Designing an antibody Fv against Paenibacillus host factor-I protein

The target, host factor-I protein from Paenibacillus: MKLIDRYNIYFLSLSKITVFLSNGRIVRGHIIQLHDDFLSIHDRTYGPIDIPFQSVVAVAPMSNLRKRTKKKRVVRTQAIPLSQA

The starting Fv, with each chain numbered sequentially: VH: QVQLQQPGAELVKPGASVKLSCKASGYTFTDSNMNWVKQRPGQGLEWIGNINADSGITNYNEKFKRKATLTVDTSSSTAYMQLSSLTSDDSAVYYCVRTDTETLGWYYWGQGTLVTVSA VL: DIVMTQAAPSVSVTPGESVSISCRSSKSLRGIFGRPYLYWFLQRPGQSPQLLIYRVSNRASGVPDRFSGSGSGTAFTLRISRVEAEDVGVYYCLQLRNRPQTFGAGTKLELK

Here is the predicted structure of the unmutated complex.
Amino acid sequence: MKLIDRYNIYFLSLSKITVFLSNGRIVRGHIIQLHDDFLSIHDRTYGPIDIPFQSVVAVAPMSNLRKRTKKKRVVRTQAIPLSQA
Amino acid sequence: QVQLQQPGAELVKPGASVKLSCKASGYTFTDSNMNWVKQRPGQGLEWIGNINADSGITNYNEKFKRKATLTVDTSSSTAYMQLSSLTSDDSAVYYCVRTDTETLGWYYWGQGTLVTVSA
Amino acid sequence: DIVMTQAAPSVSVTPGESVSISCRSSKSLRGIFGRPYLYWFLQRPGQSPQLLIYRVSNRASGVPDRFSGSGSGTAFTLRISRVEAEDVGVYYCLQLRNRPQTFGAGTKLELK
Repeated sequence: MKLIDRYNIYFLSLSKITVFLSNGRIVRGHIIQLHDDFLSIHDRTYGPIDIPFQSVVAVAPMSNLRKRTKKKRVVRTQAIPLSQA
Repeated sequence: QVQLQQPGAELVKPGASVKLSCKASGYTFTDSNMNWVKQRPGQGLEWIGNINADSGITNYNEKFKRKATLTVDTSSSTAYMQLSSLTSDDSAVYYCVRTDTETLGWYYWGQGTLVTVSA
Repeated sequence: DIVMTQAAPSVSVTPGESVSISCRSSKSLRGIFGRPYLYWFLQRPGQSPQLLIYRVSNRASGVPDRFSGSGSGTAFTLRISRVEAEDVGVYYCLQLRNRPQTFGAGTKLELK
């Protein structure tokens, strides 16, 4: 699988990803859109962020395993758990 | 083998809501997303939206944003779509469709649920 | 939104002959680094859509080699050689380049 196909998988699947930038900063979220020379990612704090592909050092998916404890503790909070619309 | 099981039909009244199910098997449900597609009788196909089965993140076609609500239940490997304020325009077949990593497309389709809104 | 246009609502073909079905997009379907995300489906009567061609020219698993796809940018063609009775149905193009994902209106293939 080529790296370009992996970006499209993340886009089409609404995967949560971590994007490592050349300036050392990290952006986490899901891809809003892939453009010719940049991607738009939805960040929880800042909303839409446009990232030139040239500024990306690495991309990693976020695993559901790191969120299993929320599934076990869903019980009584009114916070939006992962499984609710 | 990947399978997406949908009920064959739902009969509902105008103004009501219906919740359509899509039970997945043959793969790890949380590793993929689920798309929903509408087809009115004798007409073409429209993408409604999708949901990531791991995170619950949704994206909707603006046309359906106030009509459809997508959810998942990871414990039962089931995706759901709720349609609200039903009218005759909502009478259609509704498919669930899984994005596949080999084709980067929509290889795996449910058999569809025929929703009939009786006026 | 990217509008997908299948100009012919139907085509009629004699069994054993060839036919082409056209699809045009209102914007380029080139993905990042030039890979177009254009797909072809066949929906036979009473069935779910079946993926035939992915990313312009790749046949899906189990699809006969008499189905082929071509095109680039905004203009795409599905060619069906040696048409058989099982090929009857409605053919749709789909783009997965941009949200919302959009289909063409379909082209019905009929036998003469």

All structures and binding effects described here were computed, and none was measured.

Trial 1. Variant heavy T101S+L104F had far lower predicted affinity than the starting design, which remained the reference. In CDR-H3, L104 had rested against target D5 and I9, while T101 had no steady contact. The variant could not be placed reliably, so a poor fit of the larger phenylalanine against this helix was only a possibility.

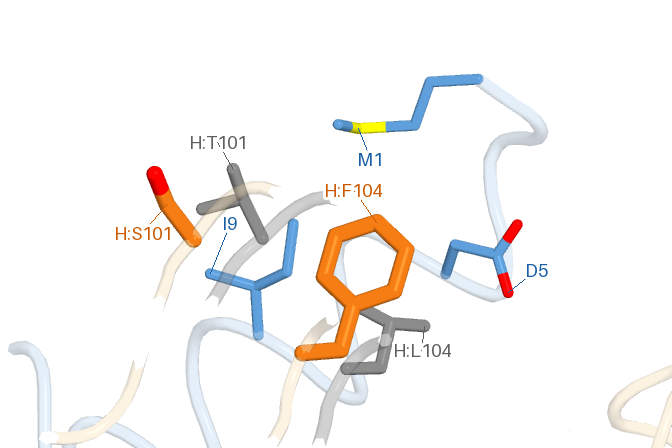
Heavy L104F+T101S near target M1, D5 and I9, with old side chains gray, new ones orange and target residues blue. Throughout, dashed lines are the polar contacts of just the one model drawn; the text follows the consensus of the predictions, so the two can differ.

Trial 2. With heavy N52G+S55Y+G56P, predicted affinity fell. In CDR-H2, N52 had hydrogen-bonded to the backbone of target S13 and L14, and S55 had touched target K16. No dependable pose emerged. Removing the N52 amide may have mattered, as may adding a bulky tyrosine or replacing a flexible glycine with proline.

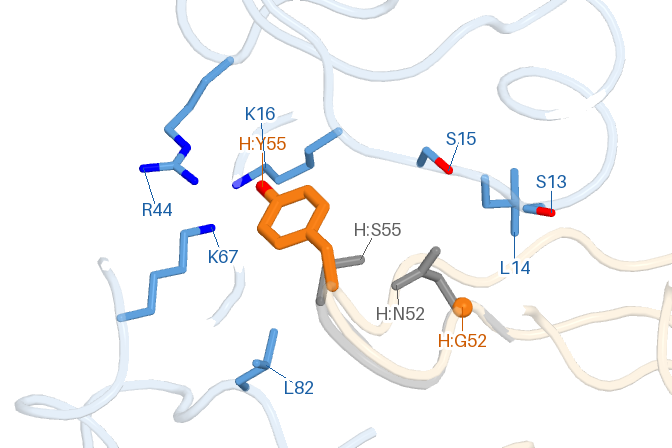
Heavy S55Y+N52G laid onto the earlier pose, near target S13, L14, S15 and K16.

Trial 3. Consider heavy D54S + light R99I, which worsened predicted binding. Heavy D54 had hydrogen-bonded to target N64, and light R99 to the backbone of target F11, I31 and I32. An isoleucine side chain cannot donate such bonds, a plausible cost, although the variant's placement was uncertain.

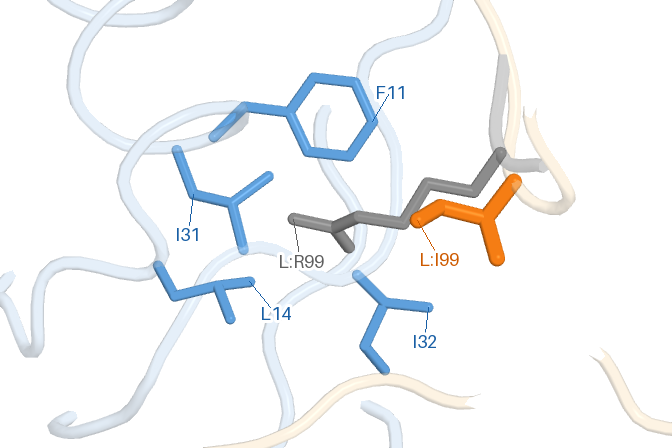
Light R99I near target F11, L14, I31 and I32.

Trial 4. Heavy D54Y + light N98Q: a worse binder, as modelled. Both old side chains had made hydrogen bonds, to target N64 and Q33 respectively. Longer replacements may have spoiled that geometry, but there was no trustworthy pose to check.

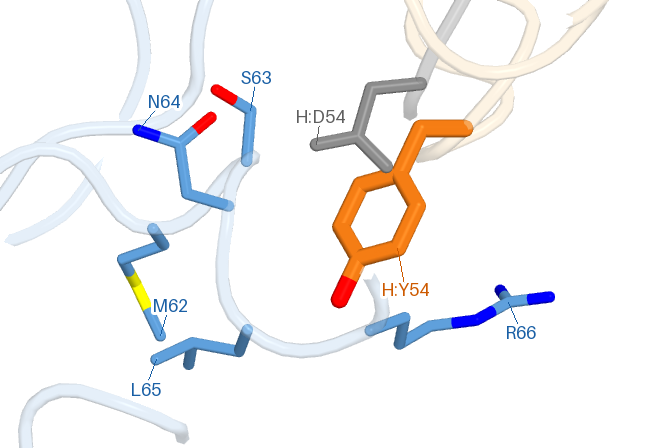
Heavy D54Y beside target M62 through R66.

Trial 5. The status of heavy T28R+S55N was improved predicted affinity, making it the new reference. Where S55 had leaned on target K16, N55 hydrogen-bonded to the backbone of target L14. The pose shifted, and heavy D54 gained a salt bridge to target K67. Heavy position 28 made no steady contact before or after, so the amide's longer reach seemed the likelier cause, though it was not tested alone.

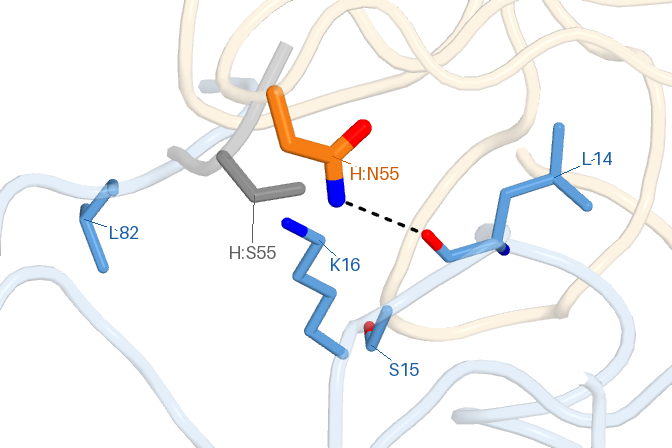
Heavy S55N near target L14, S15 and K16.

Trial 6. Variant heavy D100E+Y108D roughly matched the reference in predicted affinity and was not kept. Neither CDR-H3 position engaged the target steadily in either design. A new salt bridge from heavy D31 to target K67 brought no evident benefit.

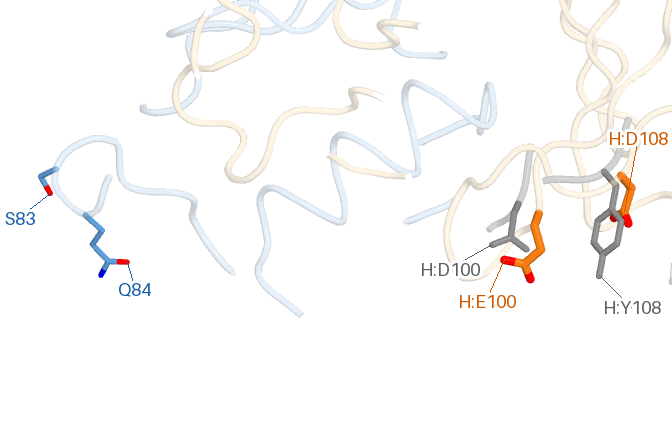
Heavy D100E+Y108D with target S83 and Q84.

Trial 7. With heavy D54N+T58A+Y108A, computed affinity dropped. The uncharged N54 lost the bridge to target K67 and only grazed target P61 and S63, while neither alanine made steady contact. The pose moved, adding contacts elsewhere, but heavy N33 lost its hold on target L12 and S13, and heavy N50 its packing against target L14. Loosening that stretch may have outweighed the gains.

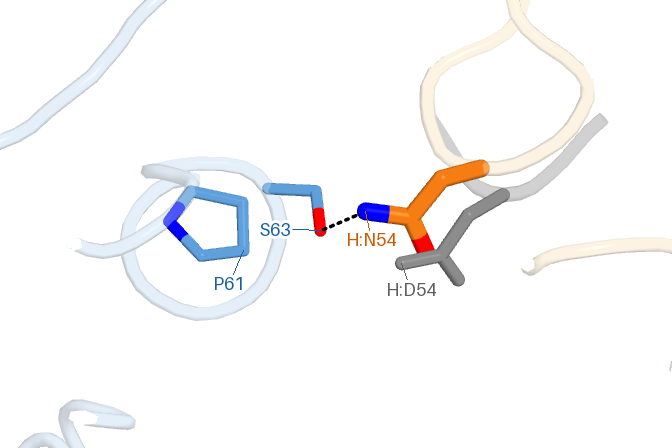
Heavy D54N near target P61 and S63, with the old binder laid onto the new pose.

Trial 8. Consider heavy N55G + light F33Y, which weakened modelled binding. Light Y33 lay against target I4, as phenylalanine had. Glycine, however, gave up the bond to the target L14 backbone, heavy I57 slipped off L14, and the heavy D54 salt bridge disappeared. These losses pointed toward the heavy-chain substitution.

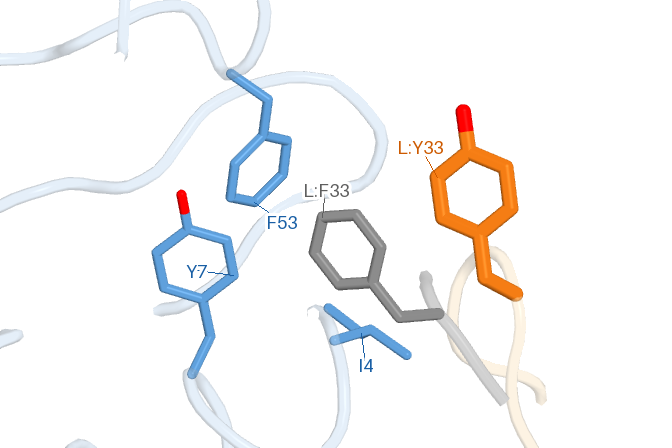
Light F33Y near target I4, Y7 and F53.

Trial 9. Light I32L+F33N: essentially no change in predicted binding, so the reference stood. I32 had touched target D36 and F53, whereas L32 nestled among target I4, Y7, L34 and F53. Light position 33 traded packing against target I4 for a hydrogen bond to target D5. Heavy D54 again lost its salt bridge, suggesting that it was dispensable or compensated.

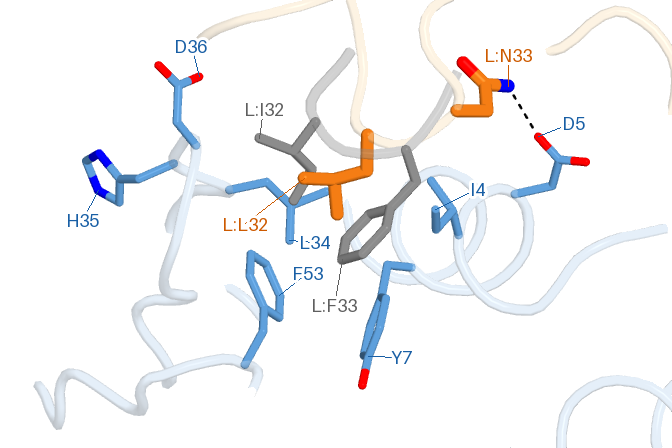
Light I32L+F33N near target I4, D5, Y7, L34 and F53.

Trial 10. For heavy N33T + light G34S, predicted affinity improved over the reference, and both substitutions were carried forward. Heavy T33 still lay against target S13, but hydrogen-bonded to its backbone instead of that of target L12. Light S34 supplied a hydroxyl where glycine had made no steady contact, bonding to target D5 and touching target K2. Light I32 and F33 also gained packing. Either substitution could have been responsible.

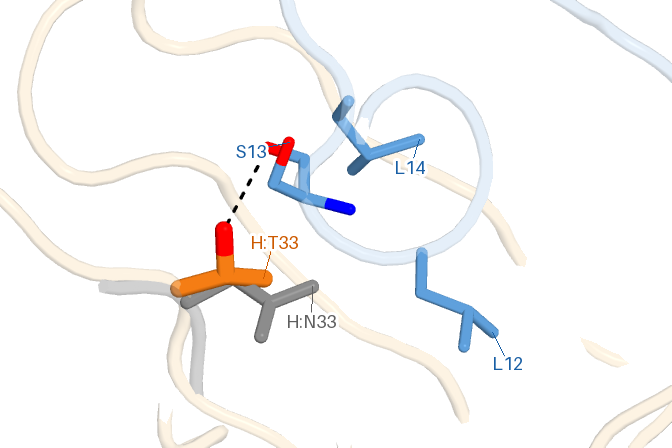
Heavy N33T beside target L12, S13 and L14.

Trial 11. Variant light F33N+L96M+N98D had lower predicted affinity than the reference. M96 and D98 preserved contacts with target L12 and Q33 respectively. Light N33 gave up the ring's packing against target I4, N8 and L34 and bonded through its backbone to target K2, while light Y37 lost its bond to target D5. F33N had been tolerated in trial 9, so any cost from it probably depended on its neighbors.

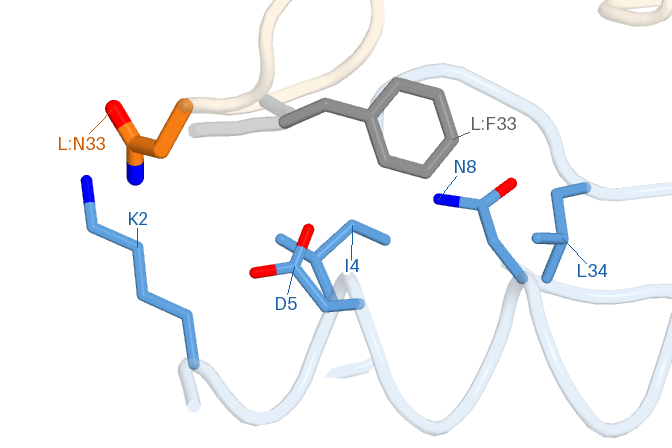
Light F33N near target K2, I4, D5, N8 and L34.

Trial 12. With heavy I51L+N52S + light S34N, predicted affinity fell steeply. Heavy position 51 remained marginal, but the shorter S52 merely rested on target L14, without the bond N52 had made to the target S13 backbone. Light N34 lost serine's contacts with target K2 and D5, and the pose shifted. Polarity alone was apparently insufficient without a suitable side-chain length.

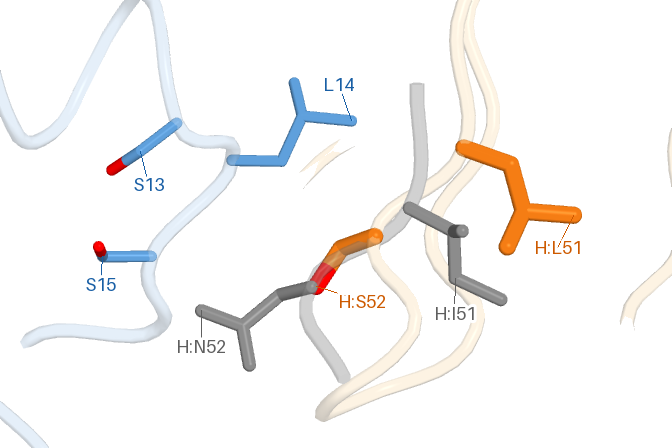
Heavy N52S+I51L beside target S13, L14 and S15.

Trial 13. Consider heavy T99Q + light G31R+I32L, which greatly improved predicted binding and became the reference. Heavy T99 had only brushed target L12, but the longer Q99 hydrogen-bonded to target S13. Light G31 had hardly reached the target, whereas R31 lay along target I4, N8 and L34 and bonded to N8 and the L34 backbone. Arginine plausibly suited this mixed surface by combining an aliphatic stem with a hydrogen-donating tip. Light L32 kept target I4 and D36 but left F53. In the shifted pose, light R55 gained a salt bridge to target D5, while light F33 lost packing. No substitution could be credited alone.

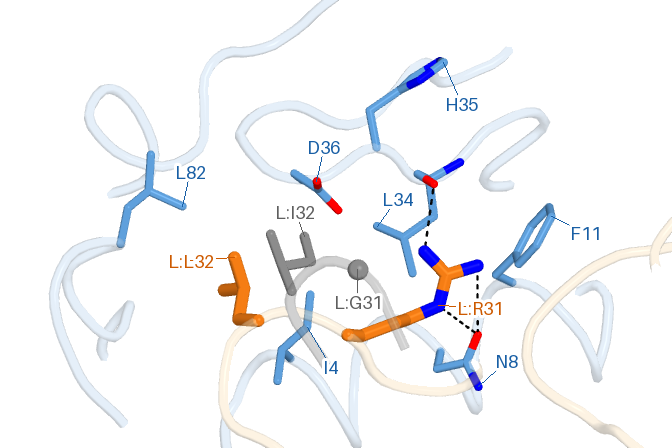
Light I32L+G31R near target I4, N8, L34 and D36.

Trial 14. Light L96M+R97Y: about the same predicted binding, and neither substitution was kept. M96 retained the bond from its own backbone to target N8. Y97 gave up the salt bridge to target D36 for glancing contacts, perhaps offset by new bonds from heavy Q99 and light R99 to the target backbone.

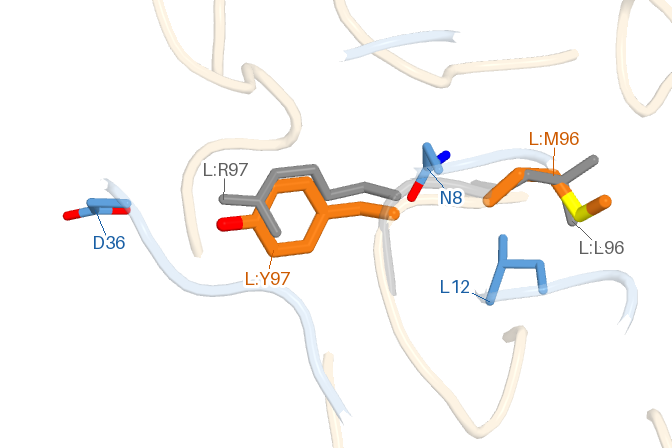
Light R97Y+L96M near target N8, L12 and D36.

Trial 15. The status of light F33I+L96P+R97K was sharply diminished predicted affinity. I33 settled against target K2, but P96 lost the backbone bond to target N8, K97 did not bridge to target D36, and heavy Q99 lost its bond to target S13. Since trial 14 had tolerated losing that bridge, proline's constraint on CDR-L3 was the stronger suspect.

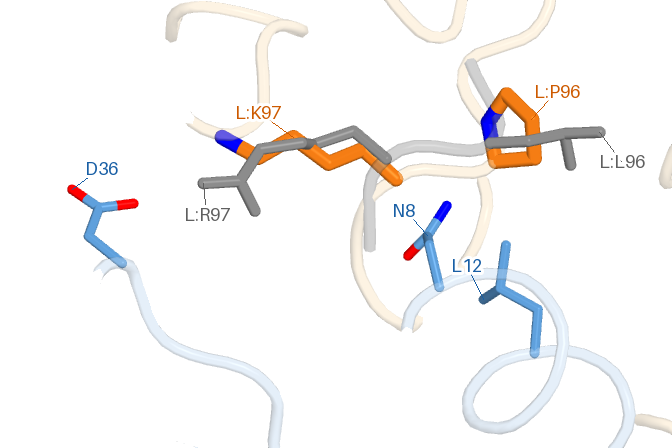
Light R97K+L96P near target N8, L12 and D36.

Trial 16. Variant heavy R28Y+D54E about matched the reference in computed affinity and was not adopted. Y28 removed a positive charge near target K67, while E54 lost the salt bridge that D54 had by then formed with target R66. The effects may have cancelled, or both may have been small.

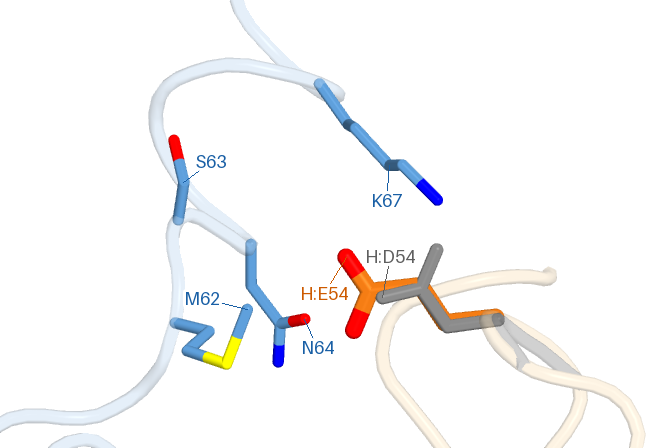
Heavy D54E near target M62, S63, N64 and K67, with the old binder laid onto the new pose.

Trial 17. With heavy N52I + light R97D, predicted affinity fell far below the reference. Isoleucine could not reproduce the N52 bonds to the backbone of target S13 and L14, and aspartate put a negative charge where arginine had paired with target D36. Either could have hurt, but no reliable pose was available to show how.

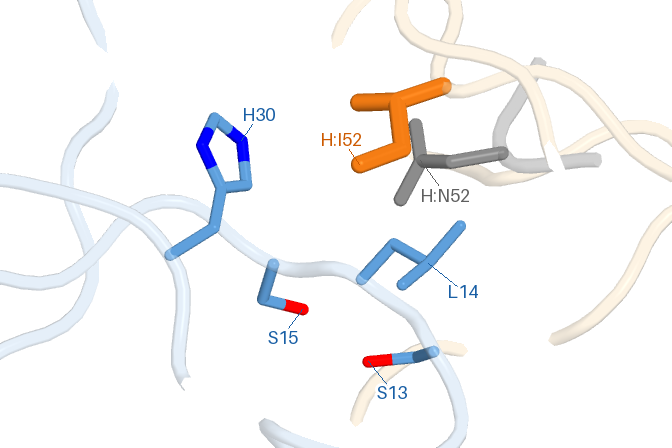
Heavy N52I near target S13, L14, S15 and H30.

The best design overall came from trial 13 and carried heavy T28R+N33T+S55N+T99Q and light G31R+I32L+G34S. Its interface was confidently modelled, and its predicted binding was far better than at the start.

Its sequence: VH: QVQLQQPGAELVKPGASVKLSCKASGYRFTDSTMNWVKQRPGQGLEWIGNINADNGITNYNEKFKRKATLTVDTSSSTAYMQLSSLTSDDSAVYYCVRQDTETLGWYYWGQGTLVTVSA VL: DIVMTQAAPSVSVTPGESVSISCRSSKSLRRLFSRPYLYWFLQRPGQSPQLLIYRVSNRASGVPDRFSGSGSGTAFTLRISRVEAEDVGVYYCLQLRNRPQTFGAGTKLELK

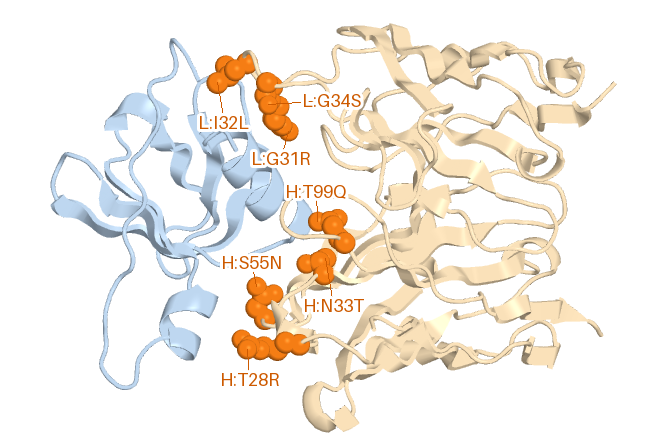
The whole final complex, with the target pale blue, the binder pale orange and side chains that differ from the start as orange spheres.

The predictions favored neutral polar side chains along target L12 to L14: threonine at heavy 33 and asparagines at heavy 50, 52 and 55 to bond with the backbone, and glutamine at heavy 99 to reach S13. Heavy I57 and L104 added hydrophobic packing alongside.

On the light chain, they favored a long hydrogen-bond donor, R31, between target N8 and L34, with an aliphatic residue at light 32. Light S34, Y37 and R55 offered hydroxyls and a positive charge to target D5, while light R99 lay against target F11 and L12 and bonded to the target I32 backbone. The salt bridges from heavy D54 and light R97 appeared more negotiable.

The predictions disfavored variants that removed the amides at heavy 52 or 55, enlarged heavy L104 or light S34, made light 99 hydrophobic, or placed proline at light 96 or an acid at light 97. Because every trial combined substitutions, each of these preferences remained an inference.